User: What surface does this 80-residue minibinder cover on its target, isoform 3 of MAP kinase-activated protein kinase 3?

Target sequence: MDGETAGEKGSLVPPPGALGGSALGGAPAPGVRREPKKYAVTDDYQLSKQVLGLGVNGKVLECYHRRSGQKCALKLLYDSPKARQEVDHHWQASGGPHIVRILDVYENMHHGKRCLLIVMECMEGGELFSRIQERGDQAFTEREAAEIMRDIGTAIQFLHSRNIAHRDVKPENLLYTSKEKDAVLKLTDFGFAKETTQNALQTPCYTPYYVAPEVLGPEKYDKSCDMWSLGVIMYILNPWWSHRPHSTQPECSRKTKITGMTSRKR

Starting binder: MDLNDPNLTLEELQERVEIFADAFEEATRRYGTPAQQRENYGLLDALRKIDSVEEKFLFMRSILRKQEGTEVGRQVRARL

The two are predicted to dock like this:
Amino acid sequence: MDGETAGEKGSLVPPPGALGGSALGGAPAPGVRREPKKYAVTDDYQLSKQVLGLGVNGKVLECYHRRSGQKCALKLLYDSPKARQEVDHHWQASGGPHIVRILDVYENMHHGKRCLLIVMECMEGGELFSRIQERGDQAFTEREAAEIMRDIGTAIQFLHSRNIAHRDVKPENLLYTSKEKDAVLKLTDFGFAKETTQNALQTPCYTPYYVAPEVLGPEKYDKSCDMWSLGVIMYILNPWWSHRPHSTQPECSRKTKITGMTSRKR
Amino acid sequence: MDLNDPNLTLEELQERVEIFADAFEEATRRYGTPAQQRENYGLLDALRKIDSVEEKFLFMRSILRKQEGTEVGRQVRARL
Repeated sequence: MDGETAGEKGSLVPPPGALGGSALGGAPAPGVRREPKKYAVTDDYQLSKQVLGLGVNGKVLECYHRRSGQKCALKLLYDSPKARQEVDHHWQASGGPHIVRILDVYENMHHGKRCLLIVMECMEGGELFSRIQERGDQAFTEREAAEIMRDIGTAIQFLHSRNIAHRDVKPENLLYTSKEKDAVLKLTDFGFAKETTQNALQTPCYTPYYVAPEVLGPEKYDKSCDMWSLGVIMYILNPWWSHRPHSTQPECSRKTKITGMTSRKR
Repeated sequence: MDLNDPNLTLEELQERVEIFADAFEEATRRYGTPAQQRENYGLLDALRKIDSVEEKFLFMRSILRKQEGTEVGRQVRARL
């Protein structure tokens, strides 16, 4: 027995000075700010070799809660100000309608580097992108498109009411809970999310294709990016619209571009 | 060109989008009415500003579908 732990399991250890399982209590009291758990994620979850996705900062793995057997997704982020912001914004949004729910957050060491581990509900129904791709030449019905747009709009409205702009709304970040007919569409990936104190009527870095100019205020901020993204998705779902997305796409919709280094599923 | 192939790589998607954008711009210039030119150049601008390759590809397919029956659309499809 060489004691060798397989890849990710052997690399995921508590940070130096962290107390082990003796610090495990129940859930924090209502109203207490949550902190990442400092003990090894493998105490609570069995990691799978199944990779669900790849990103610039790491991967999304399948995992199982040891006590319940619940299938979950685990996202690994190497510690940074942006990783901490992603956790903070997603935590604030978790529990909102049409937002992928966080189950746990851990701080561990991986390959000698501090990392944040976000355990989330597992979205087994795949991306909205895949549903659109599979339709090929078949348009969504007006009812199907309206339901999708309402669900996305509900998530965006919830975020904006908490002064969070997502800034990366797109079909690949919209996931279904299951492959069944009653699956729920939910928004994920808060890596570009930003706190804003400005009104929903931000200077549009971008006017949605079909929205008449007089209904948009001259705002220049981040909530307008989410509205532009909604307009792009609407155009994708219903190609017979006469209006088009127009003007400058805001930087807030920018995401790491896949350039020659893509091994990621999408 | 099979625009509905679910197994396209991101590089293949990007290549198709680039071929489309060039063809659409040229066909719009050569065969578009002034009204079509205004609309189509706006769509090209939006397409180029979408950051995600996958989303660009879906947007491109929507443009193609809307161009069904137009001379611009016929010329673009001939180059794809």

Reply: It covers a largely hydrophobic patch formed by the target's helical residues F129, I132, W228, V232, Y235 and I236, bordered by loops carrying G136, D137, P171, E172 and P239. The binder's third helix makes most of the contacts. All structures and outcomes here are computed predictions, untested by experiment. Each swap is made on the parent sequence, meaning the best design so far.

User: Binder E55, in helix 3, lies against the target's K170, P171 and V232. What is the expected effect of E55T on binding?

Reply: It is expected to enhance binding greatly, and this design becomes the parent sequence. T55 keeps the contact with target P171 and hydrogen-bonds to E172. The swap probably helps by replacing a negative charge near that glutamate with a hydroxyl that can pair with it.

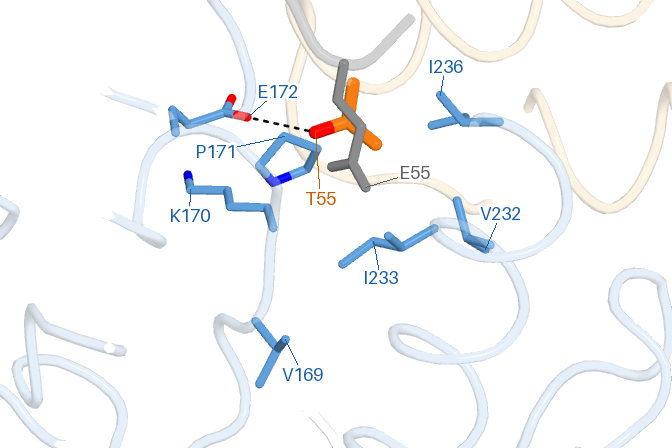
E55T is shown with the old side chain in gray, the new one in orange, and target residues including K170, P171 and E172 in blue. Only one of the repeated predictions is pictured each time, with dashes for its possible hydrogen bonds; the text counts only contacts that most of the models share.

User: Binder L58, in helix 3, nestles among target F129, I132, P171 and I236. Judge the L58M design: does binding drop?

Reply: Yes, predicted binding drops sharply, so leucine stays. Methionine reaches target Q133 but gives up P171. Both side chains are hydrophobic, which suggests that this pocket prefers the branched shape of leucine to a longer, more flexible chain.

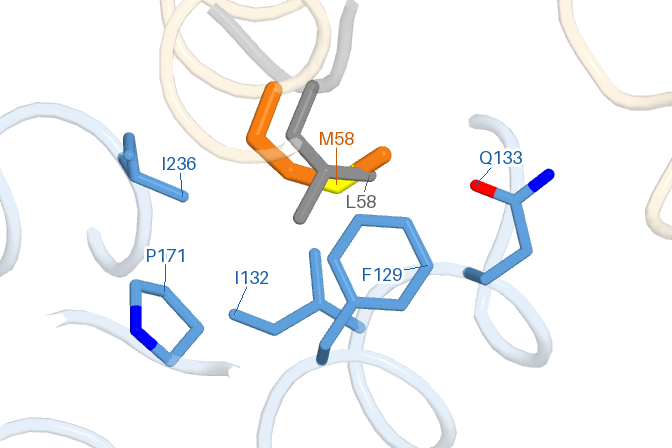
L58M is shown with target F129, I132, Q133, P171 and I236.

User: Its binder neighbor F59 rests on target V232, Y235 and I236. Does F59I outperform the parent sequence at binding?

Reply: No, it is predicted to underperform by a wide margin. Isoleucine still meets target V232 and I236 but loses Y235. The phenylalanine ring, which is retained, probably supplies the reach needed to span this patch.

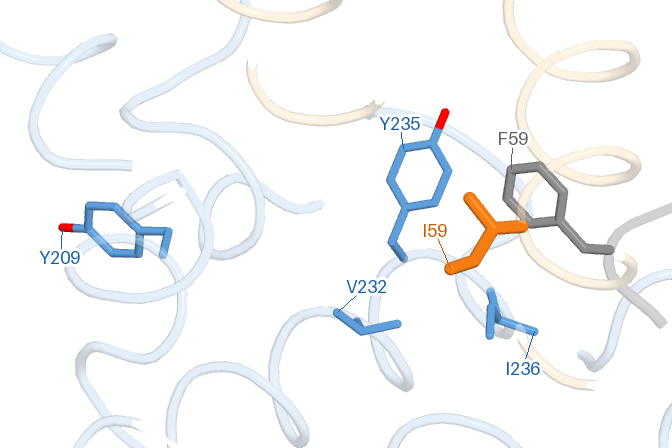
F59I appears beside target V232, Y235 and I236.

User: Binder R61, also in helix 3, touches target G136 and hydrogen-bonds to its backbone. After R61V, does the binder bind more or less avidly?

Reply: Far less avidly, the prediction suggests, so the swap is dropped. Valine makes no lasting contact with the target, and the binder shifts position. It is probably too short to reach the loop, and its side chain cannot donate a hydrogen bond.

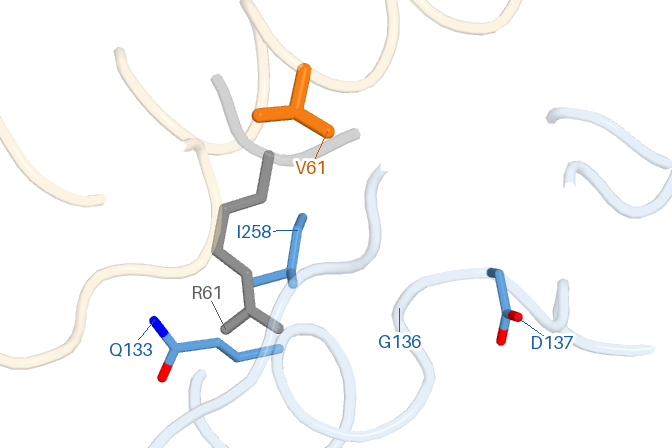
R61V is drawn with target Q133, G136 and D137.

User: Next along the helix, binder S62 sits against target Y235 and hydrogen-bonds to its backbone. Is S62W likely to hurt the interaction?

Reply: Yes, it is predicted to hurt badly, and serine stays. The binder can no longer be placed reliably on the target, so there are no new contacts to interpret. A plausible reason is that tryptophan is too bulky for a spot where the helix runs close to the target's backbone.

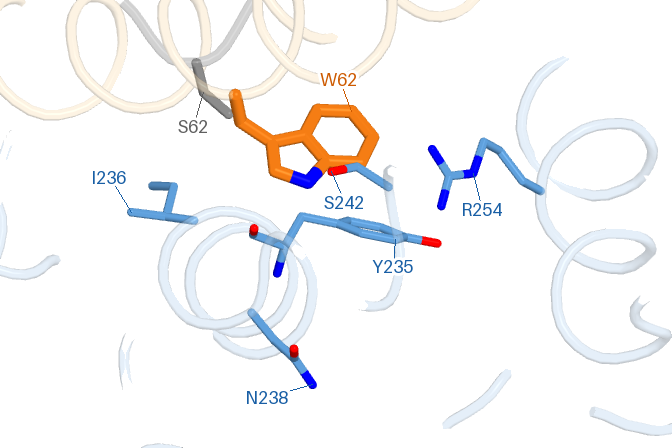
S62W is shown with target Y235, I236 and N238.

User: Binder A46, in helix 2, only grazes target Y209, Y210 and W228. Say what A46M does to the interaction.

Reply: Nothing notable; the modelled interaction holds, and the parent sequence keeps alanine. Methionine does settle against target W228, but the added contact may be too peripheral to repay the cost of ordering a flexible side chain.

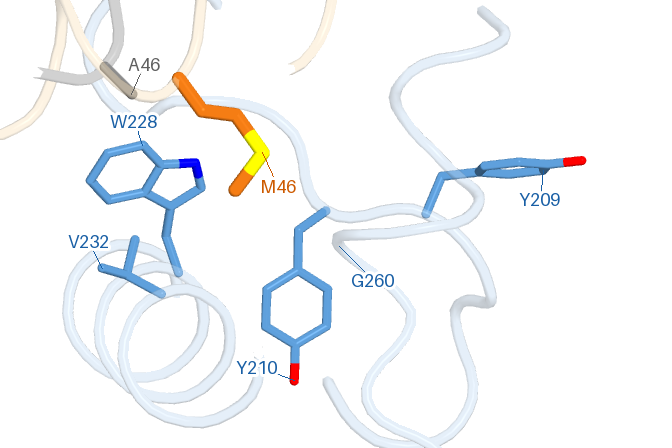
A46M appears with target Y209, Y210 and W228.

User: Binder K66, in helix 3, lies along target Y235, P239 and W240 and hydrogen-bonds to the Y235 backbone. What effect is K66M expected to have?

Reply: It is expected to diminish binding, so it is not kept. Methionine touches target P239 and H243, the binder moves, and its R61 loses the hydrogen bond to target G136. Methionine roughly matches lysine's length but lacks its amino group, which may help hold this end of the helix against Y235.

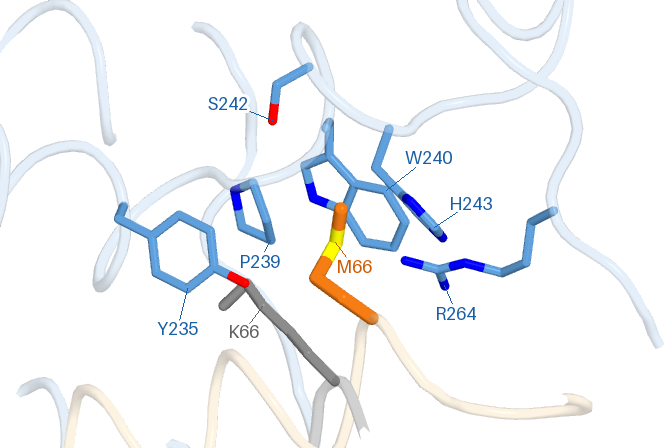
K66M is drawn with target Y235, P239, W240 and H243.

User: Judge K66H, which replaces that same lysine beside target Y235, P239 and W240: does binding fall?

Reply: Yes, computed binding falls steeply, and lysine stays. Histidine only brushes target Y235 and P239, and as the binder shifts, its R61 comes away from target G136. A short ring apparently cannot replace a long chain with a charged tip.

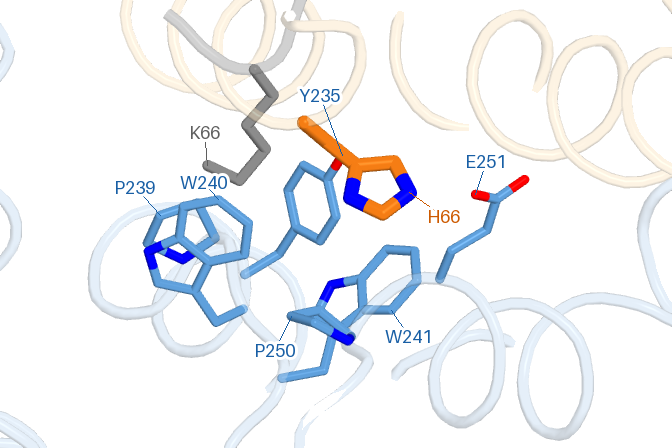
K66H is shown with target Y235, P239 and W240.

User: Binder E39, in helix 2, has no consistent contact with the target. Does E39D outperform the parent sequence?

Reply: No, they are predicted to perform alike, and E39 remains. Aspartate makes no consistent contact either, and keeping the same charge away from the interface probably matters little. The hydrogen bond from binder R61 to target G136 disappears at no evident cost.

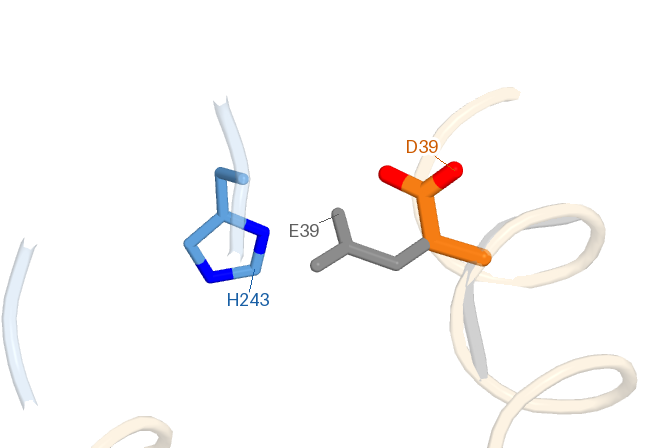
E39D is shown with target H243, with the old binder laid onto the new pose.

User: Binder K49, in helix 2, contacts target A212 and W228 and forms a salt bridge with E214. After K49A, is binding more or less avid?

Reply: More avid, according to the prediction, so K49A joins E55T in the parent sequence. Alanine keeps only the contact with target W228, and the binder repositions. Binder S62 now touches target P239 and moves its hydrogen bond to the I236 backbone, while binder R61 trades its bond to G136 for one to the I132 backbone. The small side chain may allow a better seating that outweighs the lost salt bridge, though the contacts alone don't establish this.

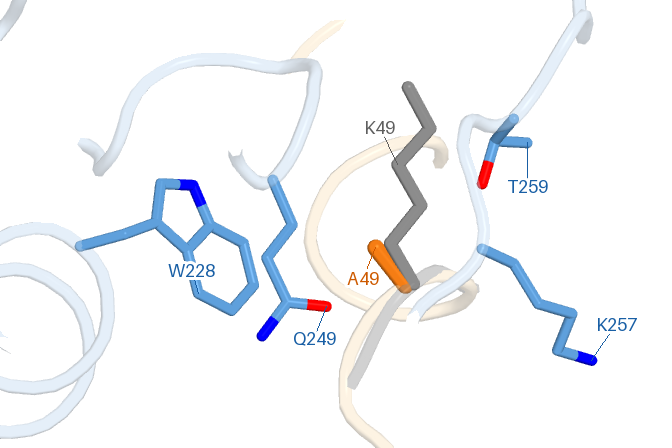
K49A is shown with target W228, Q249, K257 and T259, with the old binder laid onto the new pose.

User: Binder R61 now bonds to the backbone of target I132 and leans on G136. Is R61W likely to harm the interaction?

Reply: Yes, severe harm is predicted, so arginine stays. Tryptophan merely skims target D137, the binder moves, and its S62 loses both the I236 hydrogen bond and the P239 contact. Bulk alone seems a poor substitute for arginine's flexible reach to the backbone.

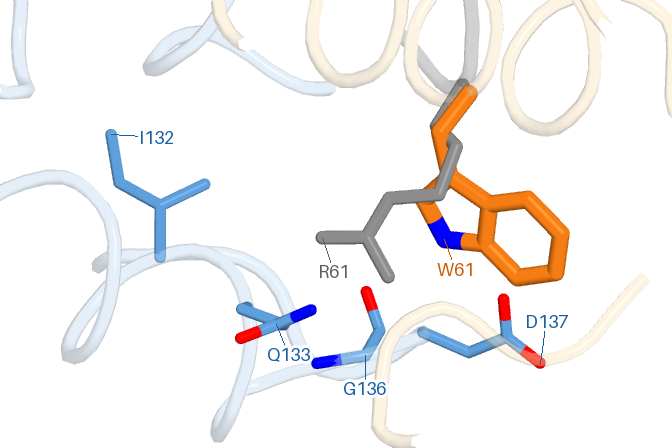
R61W appears with target I132, Q133, G136 and D137.

User: Binder F57, in helix 3, makes only glancing contact with target Q133. Say what F57Q does to the interaction.

Reply: It loosens the modelled interaction and is set aside. Glutamine lightly brushes target F129 and Q133, and the binder shifts. Such faint contacts don't explain the loss; the ring may instead support the binder's own structure.

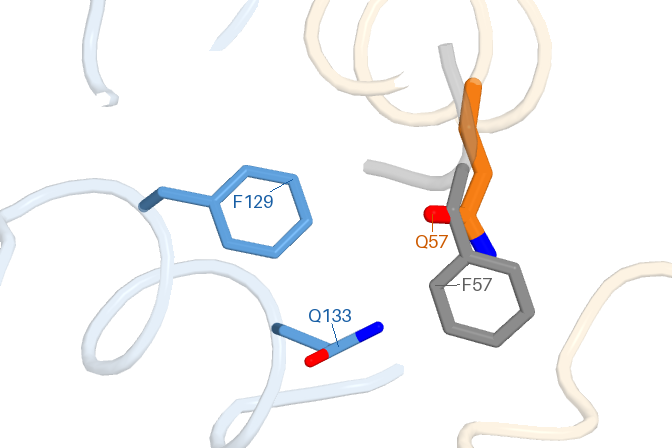
F57Q is drawn with target F129 and Q133.

User: Binder E54, in helix 3, rests on target F129, close to the like charge of E172. What is the expected effect of E54K?

Reply: It is expected to have essentially no effect, so E54 stays. Lysine forms a salt bridge with target E127 and lies against F129 and E172. That looks favorable, but water may screen these charges enough to leave little net gain.

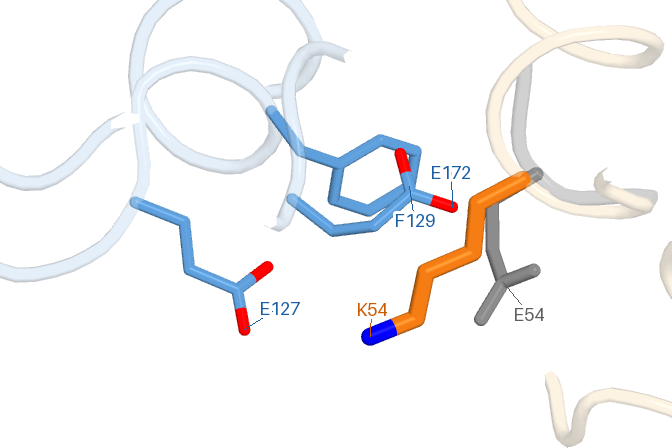
E54K is shown with target E127, F129 and E172.

User: Binder S62 touches target Y235 and P239 and bonds to the I236 backbone. Judge S62A: does binding drop?

Reply: No, predicted binding holds steady, and the parent sequence is unchanged. Alanine fits against target Y235, I236 and P239. The binder shifts, its R61 exchanging the I132 bond for one to G136 and a salt bridge with D137, while binder L3 gains a backbone hydrogen bond to target Q133. Small size seems to matter more here than the hydroxyl, although those new contacts may be compensating.

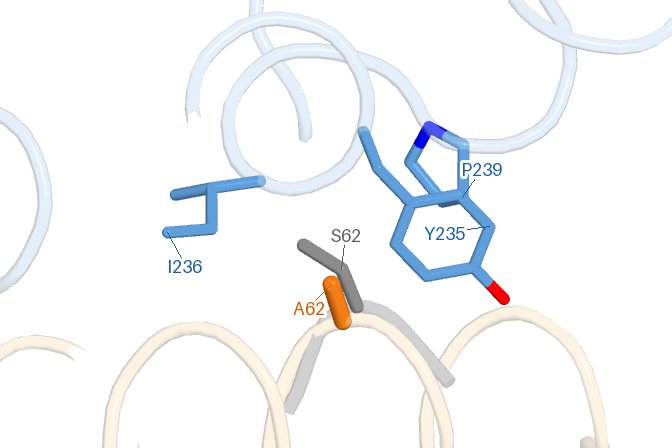
S62A appears beside target Y235, I236 and P239.

User: R61Y replaces the binder arginine that bonds to target I132 and touches G136. Does this design outperform the parent sequence?

Reply: No, it underperforms heavily in the prediction and is discarded. Tyrosine touches target G136 and hydrogen-bonds to D137, but the binder shifts and its S62 leaves P239. Like valine and tryptophan, tyrosine lacks a positive charge on a flexible arm, which is probably what suits these backbone carbonyls and the nearby aspartate.

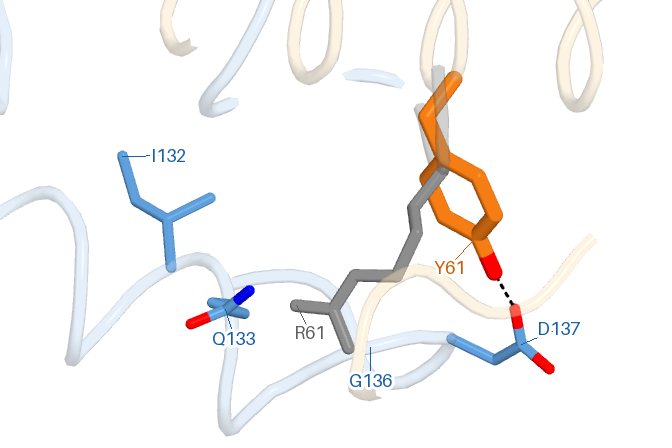
R61Y is drawn with target I132, G136 and D137.

User: Back at binder F57, which just grazes target Q133, does F57Y bind more or less avidly?

Reply: Less avidly, by the prediction, so phenylalanine stays. Tyrosine has no persistent target contact, and the binder shifts, rearranging the hydrogen bonds made by its R61, S62 and K66. Direct contacts again give no clear cause, but both replacements add polarity, which this position may tolerate poorly.

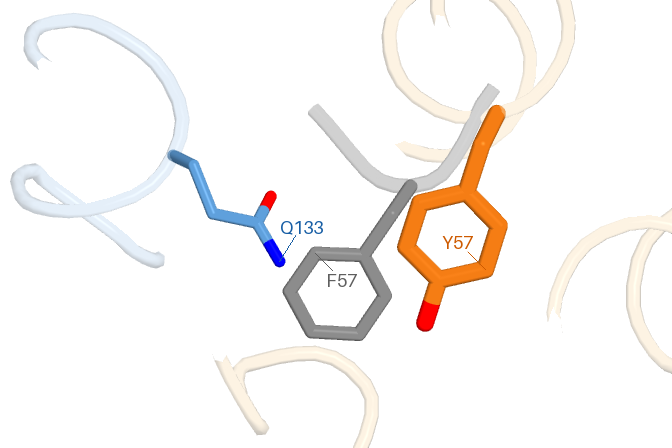
F57Y is shown with target Q133.

User: Which design comes out best overall?

Reply: The one carrying E55T and K49A. It is predicted to bind far better than the starting binder, and its interface is modelled with confidence.

Final binder: MDLNDPNLTLEELQERVEIFADAFEEATRRYGTPAQQRENYGLLDALRAIDSVETKFLFMRSILRKQEGTEVGRQVRARL

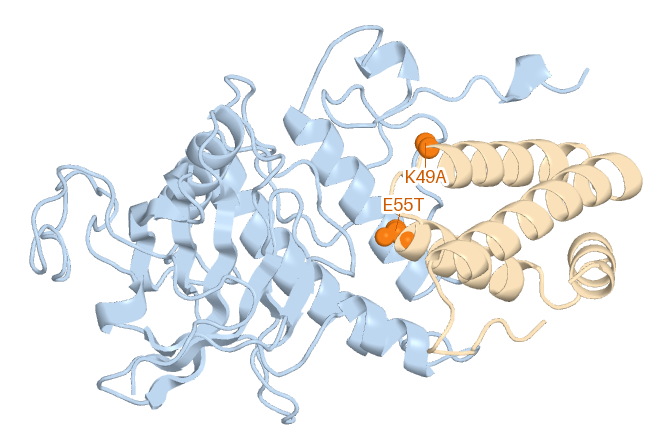
The whole final complex is shown with the target in pale blue, the binder in pale orange, and the side chains that differ from the start as orange spheres.

User: What does this target want from a binder?

Reply: The predictions favor a hydrophobic center on helix 3, with branched L58 among target F129, I132, P171 and I236, and aromatic F59 across V232, Y235 and I236. Around it, they favor a small, neutral hydrogen-bonding residue at binder position 55 facing target E172, arginine at 61 reaching the backbone at I132 or G136, serine or alanine at 62, and lysine at 66 beside Y235 and P239. Alanine is preferred to lysine at binder position 49, next to target W228, and phenylalanine is preferred at 57 despite its faint contact.

They argue against glutamate at binder position 55, methionine at 58, losing the ring at 59, bulk at 62, added polarity at 57, and replacing the long, positively charged side chains at 61 and 66. The swaps tried at 39, 46 and 54 make little predicted difference, even when they add a contact or a salt bridge.